Client: Which surface does this nanobody cover on its target, the ABM domain-containing protein from Saccharomonospora viridis?

Target: MEIRAIAEMRIKPGVEIATVVECARQISSRAEEQDSATIAHNYYVDANRRLLVAHEHYEDSEAMIAHLNNMDPDVTQTLMSSVEVLSMRIFGKVSDELREMLTDFGSPSSSISSVGFTRR

Starting nanobody: QVQLVESGGGLVRTGGSLRLSCAASGSNLRNLHFKWYRQAPGLQREWIATILYNGKATYASSVEGRFTGSRENEETVYLYLNNLEPEDTAVYYCEVLRLFSPDSYWGQGTQVTVSS

Here is the predicted structure of the unmutated complex.
């Protein structure tokens, strides 16, 4: 079952927005090059509200785990020191391993039901 | 609360080899990435290797081909130092970073001395 995640982050006062955007670019680019089971990894920036939003899409829980395990720790540390995580929501069938891994990110909410379709 | 202990340092002759280890202990030892640094007397601390949670390793150009990092398990990594030269003399430190945290933890270091 595919996994989708949305993370909302506030860029801390005094942090250059360009620094955060560069971290996001590096994370997304590395995932595109190296994480073949990551379907999409996009960032959206609202500079006026100092808001960074990640939209992530994975083939399954194992794909998300593989992405998280392959992230660059320097880039990730810079990003995490530059933002306050406001929320993280995960949609799909989250495996026990993925759930345990995500407890370090805070307490993300998850969804188990869906109604709708994806046009191919 | 992660504590790190480096070990394996010592005195070795030029051309020799050593294996350093870094062991993490404490609570919540999941999702750890390890980094190795060294600091020679009078110089700034130099990054030398990163070992990801999945075991993938990257190296500074100054040590690539001579040093090899490996992951024993979630809590312990090794750094194999080969073809050592006097210029490799330094205190070697590990740092651990937890995924999704801005914090990092450091060990006390282990001395490596390479004699000619």
């Amino acid at each position: 079952m595919e996994i989708r995640a949305i993370a909302e982050m506030r860029i801390k006062p005094g942090v250059e927005i360009a620094t955060v955007v560069e971290c996001a670019r590096q994370i997304s680019s590395r995932a595109e090059e190296q994480d073949s089971a990551t379907i999409a990894h996009n960032y959206y920036v609202d500079a006026n509200r100092r808001l960074l939003v990640a939209h992530e899409h994975y083939e399954d829980s194992e794909a998300m785990i593989a992405h998280l395990n392959n992230m660059d720790p320097d880039v990730t540390q810079t990003l995490m020191s530059s933002v306050e995580v406001l929320s993280m929501r995960i949609f799909g069938k989250v495996s026990d391993e993925l759930r345990e891994m995500l407890t370090d990110f805070g307490s993300p909410s998850s969804s188990i039901s869906s109604v709708g379709f994806t046009r191919r | 609360q992660v504590q790190l202990v480096e070990s394996g340092g010592g005195l070795v002759r030029t051309g020799g080899s050593l294996r350093l280890s870094c062991a993490a202990s404490g609570s919540n030892l999941r999702n750890l990435h390890f980094k190795w640094y060294r600091q020679a007397p009078g110089l700034q601390r130099e990054w030398i290797a990163t070992i990801l949670y999945n075991g993938k390793a990257t190296y500074a150009s100054s040590v690539e081909g001579r040093f090899t990092g490996s992951r024993e398990n979630e809590e312990t990594v090794y750094l194999y130092l080969n073809n050592l030269e006097p210029e490799d003399t330094a205190v070697y430190y590990c740092e651990v970073l937890r995924l999704f945290s801005p914090d990092s933890y450091w060990g006390q270091g282990t001395q490596v001395t390479v004699s000619s």

Consultant: A mostly helical patch, chiefly target Leu68 to Ser81 and Glu100 to Phe105. Numbering is sequential along each chain, not by an antibody scheme. All structures and binding effects here are computed, not measured.

Client: What happens with binder swaps Thr50→Met and Tyr53→Phe in CDR2?

Consultant: The threonine grazes target Pro73, and the tyrosine rests on target Asn69. Predicted affinity is lower for the pair. No reliable binding pose emerges, and neither swap can be blamed alone.

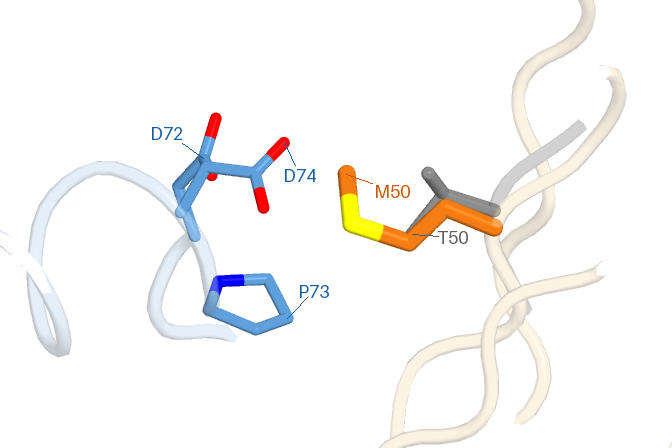
Thr50→Met near target Asp72, Pro73 and Asp74, with the old side chain gray, the new one orange and target residues blue. In every panel, a dashed line is a polar contact in that particular model; the text follows the consensus of the predictions, so the two can differ.

Client: And Asn31→Tyr in CDR1 with Leu52→Asn in CDR2?

Consultant: The original asparagine hydrogen-bonds to the target's Asp104 and Met101 backbone, while the leucine lies against its Asn70 and Pro73. This variant has lower predicted affinity. Its placement is uncertain, but lost hydrogen bonding or lost packing could be responsible.

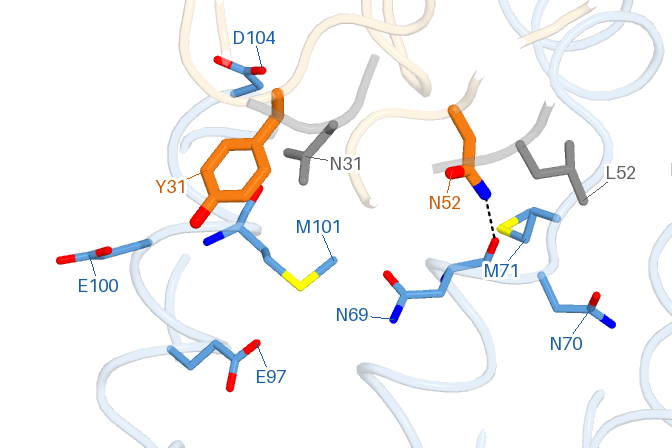
Asn31→Tyr and Leu52→Asn near target Asn70, Met101 and Asp104.

Client: What about His33→Asn in CDR1?

Consultant: The histidine sits against target Pro73. Predicted affinity is much lower, with no dependable pose. Asparagine may be too small to replace the ring's contact.

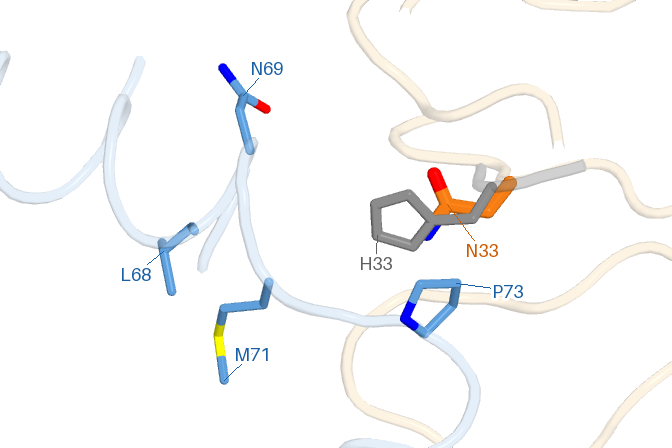
His33→Asn near target Asn69, Met71 and Pro73.

Client: How does Asn54→Asp in CDR2 fare?

Consultant: The asparagine touches target Asn69 and hydrogen-bonds to target Asn70. The swap leaves predicted affinity far lower. The arrangement is unresolved, but aspartate has nearly the same shape, so its charge or missing hydrogen-bond donor is the likely problem.

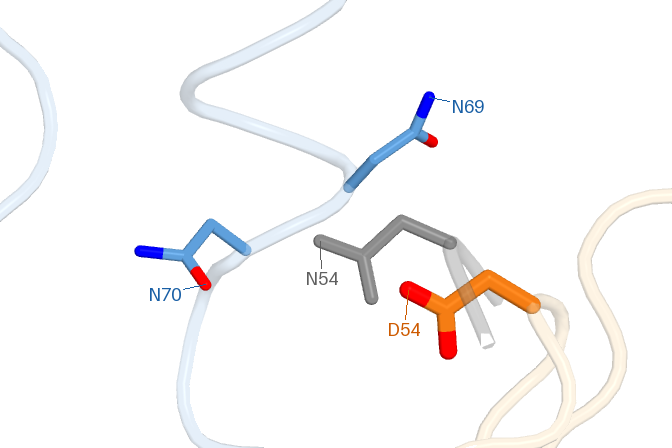
Asn54→Asp beside target Asn69 and Asn70.

Client: And Leu52→Tyr?

Consultant: The leucine covers target Asn70 and Pro73. With tyrosine, predicted affinity is lower and the pose uncertain. The larger ring may fit this spot poorly.

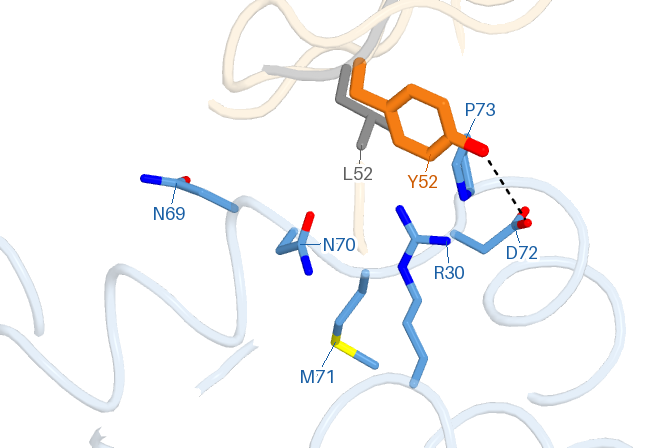
Leu52→Tyr near target Asn70, Asp72 and Pro73.

Client: What does Leu97→Thr do in CDR3?

Consultant: This leucine leans on target Gln77. Predicted affinity comes out lower. There are no trustworthy contacts to inspect, though a shorter, more polar side chain plausibly offers less packing.

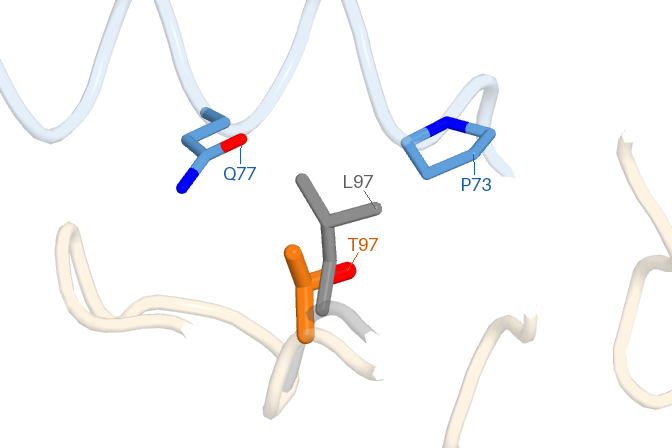
Leu97→Thr beside target Pro73 and Gln77.

Client: How about His33→Leu?

Consultant: This replaces the ring on target Pro73, and predicted affinity is much lower. No clear pose forms. With asparagine also disfavored, histidine's flat shape may matter more than polarity or hydrophobicity alone.

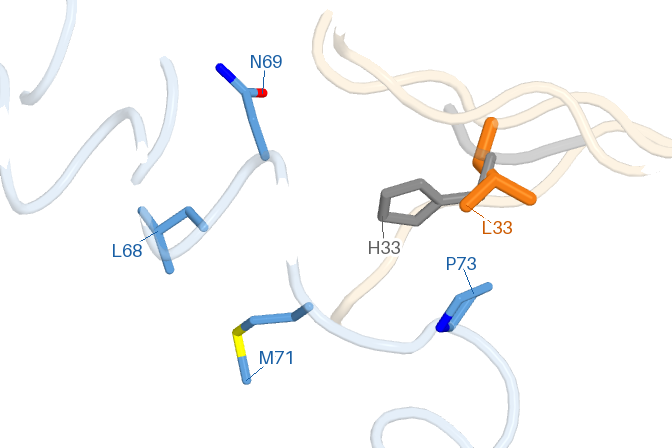
His33→Leu near target Asn69, Met71 and Pro73.

Client: And Lys35→Tyr in CDR1?

Consultant: The lysine forms a salt bridge with target Asp74. Far lower predicted affinity follows, without a reliable pose. Neutral tyrosine cannot supply that charge pairing, which probably explains the loss.

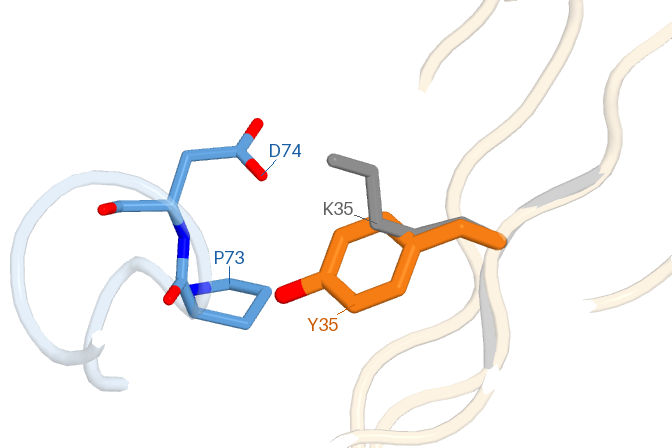
Lys35→Tyr laid onto the earlier design's pose, near target Pro73 and Asp74.

Client: What about Leu97→Ile?

Consultant: The leucine's contact is target Gln77. Predicted affinity is higher, so this variant replaces the starting sequence as the working design. Isoleucine keeps that contact and reaches target Pro73. Binder Ser104 gains a hydrogen bond to target Gln77, although binder Arg30 loses its salt bridge to target Glu100. Threonine also branches near the backbone, so the benefit probably requires nonpolar bulk as well as that shape.

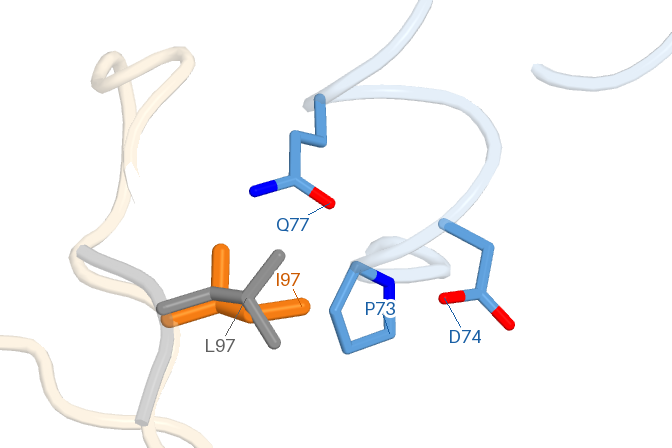
Leu97→Ile near target Pro73, Asp74 and Gln77.

Client: What does His33→Asn do in this background?

Consultant: Here the histidine touches target Asn69 and Pro73. Predicted affinity is again much lower, and the pose unresolved. The need for the ring appears to persist.

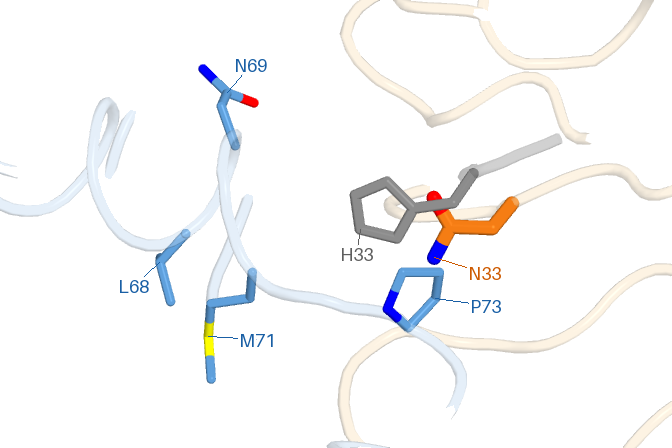
His33→Asn near target Leu68, Asn69 and Pro73.

Client: And Leu99→Tyr with Asp103→Trp, both in CDR3?

Consultant: The leucine meets target Leu68, and the aspartate's backbone hydrogen-bonds to target Gln77. Together the swaps give much lower predicted affinity. No convincing pose remains; either large ring might crowd or reshape the loop.

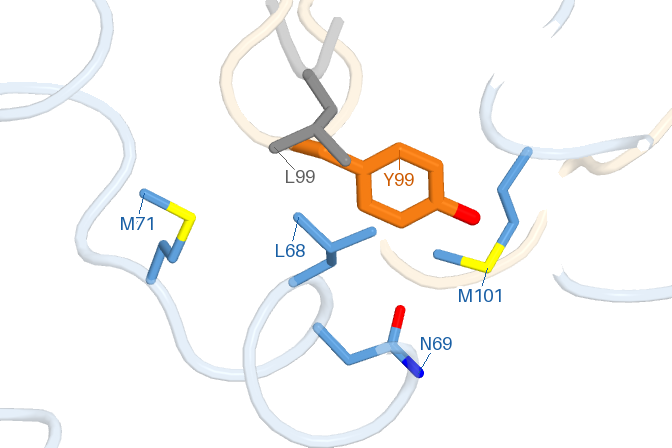
Leu99→Tyr near target Leu68, Met71 and Met101.

Client: How does Thr50→Lys fare?

Consultant: The threonine only brushes target Pro73. Predicted affinity is higher, and lysine joins the working design. It lies along that proline and forms salt bridges with the flanking target Asp72 and Asp74. Elsewhere, binder Asn54 gains a backbone hydrogen bond with target Asn69, and binder Phe100 trades target Leu102 for Met71 and Met80. Matching the acidic loop is the likely benefit, something the earlier methionine cannot offer.

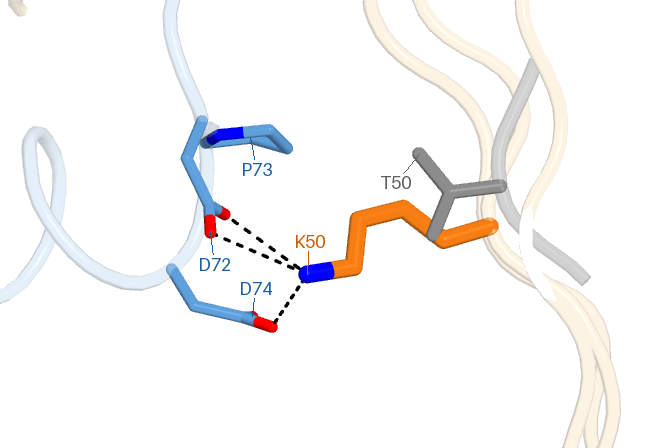
Thr50→Lys beside target Asp72, Pro73 and Asp74.

Client: What about Ile97→Trp with Pro102→Tyr in CDR3?

Consultant: The isoleucine contacts target Pro73 and Gln77. The binder's proline rests on target Met80 and Ser81, its backbone hydrogen-bonding to Gln77. Predicted affinity is far lower, with no credible placement. Excess bulk or loss of proline's rigidity could be the cause.

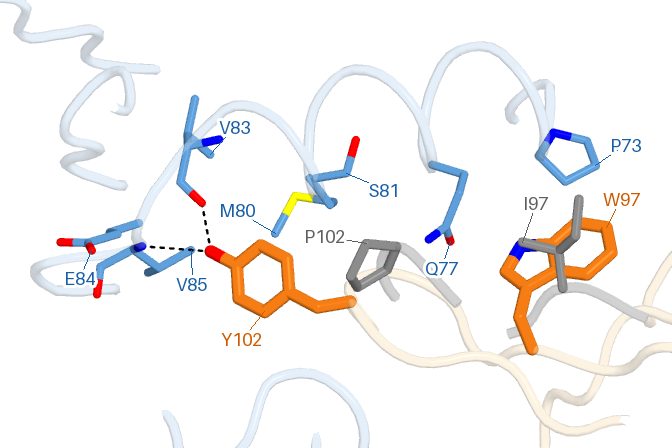
Ile97→Trp and Pro102→Tyr near target Pro73, Gln77, Met80 and Ser81.

Client: And binder Ser104→Glu in CDR3?

Consultant: The serine hydrogen-bonds to target Gln77. Glutamate gives lower predicted affinity. It hardly contacts that glutamine, and despite gains elsewhere, binder Asn28 and Asn31 lose hydrogen bonds to the target's Asp104 and Met101 backbone, respectively. A short hydroxyl side chain seems to fit better.

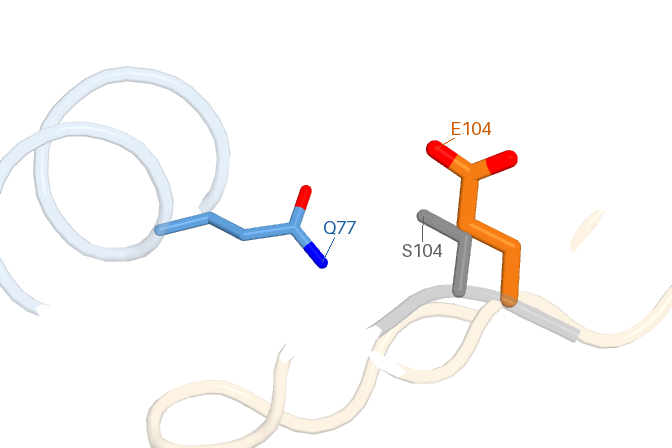
Ser104→Glu beside target Gln77.

Client: What happens with Tyr53→Arg and Thr58→Glu in CDR2?

Consultant: The tyrosine lies on target Asn69; the threonine has no consistent partner. Predicted affinity is higher, and both swaps enter the working design. Arginine keeps the packing and adds a hydrogen bond to target Asn69. Glutamate forms a salt bridge with target Arg30, though it sits near the like-charged target Asp72. Binder Phe100 also exchanges target Met71 and Met80 for Asp104. Either new polar interaction could explain the gain.

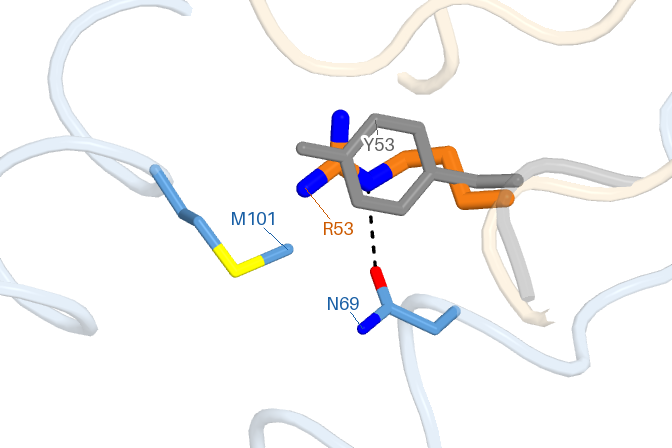
Tyr53→Arg near target Asn69 and Met101.

Client: And binder Arg30→His in CDR1, with Ser104→Gln?

Consultant: The arginine touches target Glu100 and Thr103, hydrogen-bonds to the former's backbone and forms a salt bridge with target Asp104. The serine bonds to target Gln77. For this variant, predicted affinity is lower. Histidine still packs and hydrogen-bonds at target Glu100 but lacks the salt bridge, while glutamine only skims target Gln77. Either loss may contribute.

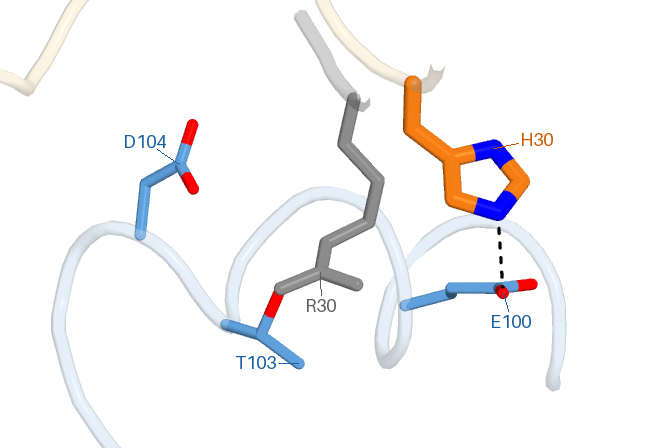
Arg30→His near target Glu100, Thr103 and Asp104.

Client: What does Phe100→Ile do in CDR3?

Consultant: The ring nestles among target Leu68, Leu102, Asp104 and Phe105. Predicted affinity is much lower. Isoleucine touches target Met80, Asp104 and Phe105 but misses the leucines. Binder Arg30 also loses its salt bridge, and binder Ser104 its hydrogen bond. This largely hydrophobic patch probably needs the ring's reach and broad face.

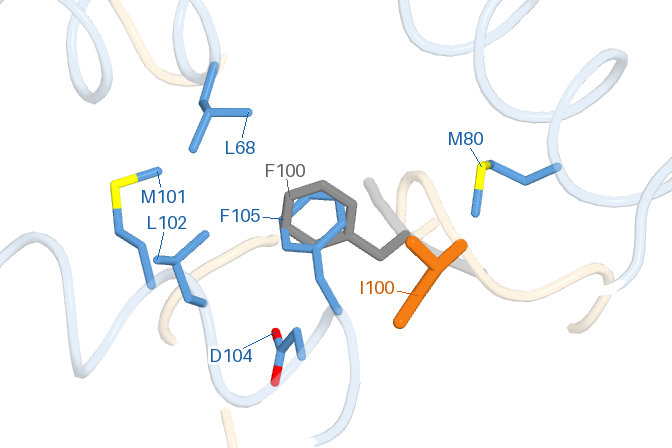
Phe100→Ile among target Leu68, Met80, Leu102 and Phe105.

Client: How about binder Arg30→Ser with Ile97→Leu?

Consultant: The arginine engages target Glu100, Thr103 and Asp104, and the isoleucine target Gln77. The result is lower predicted affinity. Serine finds no lasting contact, and although leucine still meets target Gln77, binder Ser104 loses its bond there. That bond first appears with isoleucine, so both swaps may carry a cost.

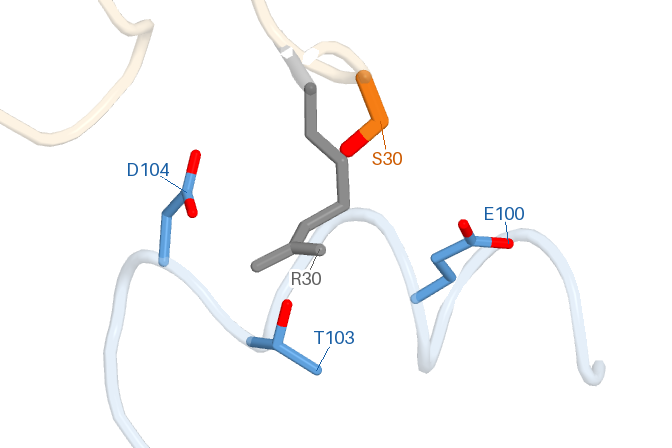
Arg30→Ser near target Glu100, Thr103 and Asp104.

Client: And Arg98→Lys in CDR3?

Consultant: The arginine lies against target Asp104 in a salt bridge. Predicted affinity is essentially unchanged, and the working design keeps arginine. Lysine scarcely reaches the aspartate, so the contacts do not readily explain this tolerance.

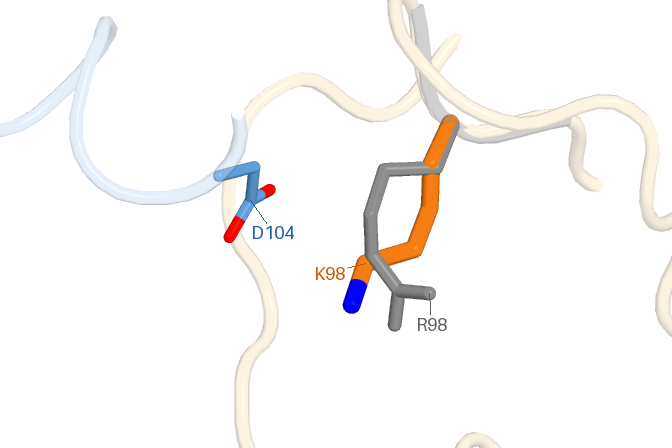
Arg98→Lys beside target Asp104.

Client: Which design is best overall?

Consultant: The one carrying Thr50→Lys, Tyr53→Arg, Thr58→Glu and Leu97→Ile. Its predicted affinity is much higher than the starting nanobody's, and its interface is modelled with confidence.

Final sequence: QVQLVESGGGLVRTGGSLRLSCAASGSNLRNLHFKWYRQAPGLQREWIAKILRNGKAEYASSVEGRFTGSRENEETVYLYLNNLEPEDTAVYYCEVIRLFSPDSYWGQGTQVTVSS

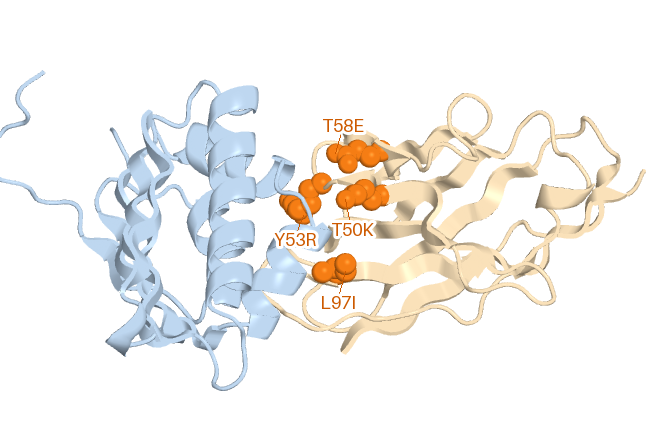
The final complex, with the target pale blue, the binder pale orange and the changed side chains as orange spheres.

Client: So what does this target want from a binder?

Consultant: The predictions favor lysines at binder positions 35 and 50 facing the target's acidic Asp72 to Asp74 loop, with binder His33 and Leu52 against its Pro73. They favor the aromatic binder Phe100 on target Leu68, Leu102 and Phe105, and binder Ile97 and Ser104 at target Gln77. Around these, they prefer binder Arg30 near target Asp104, neutral binder Asn54 at target Asn70, and binder Arg53 with Glu58, supported only as a pair.

They argue against removing the rings at binder positions 33 and 100, placing acids at 54 or 104, and putting tyrosine at 35 or 52. Adding bulky aromatics to CDR3 is also disfavored, at least in pairs.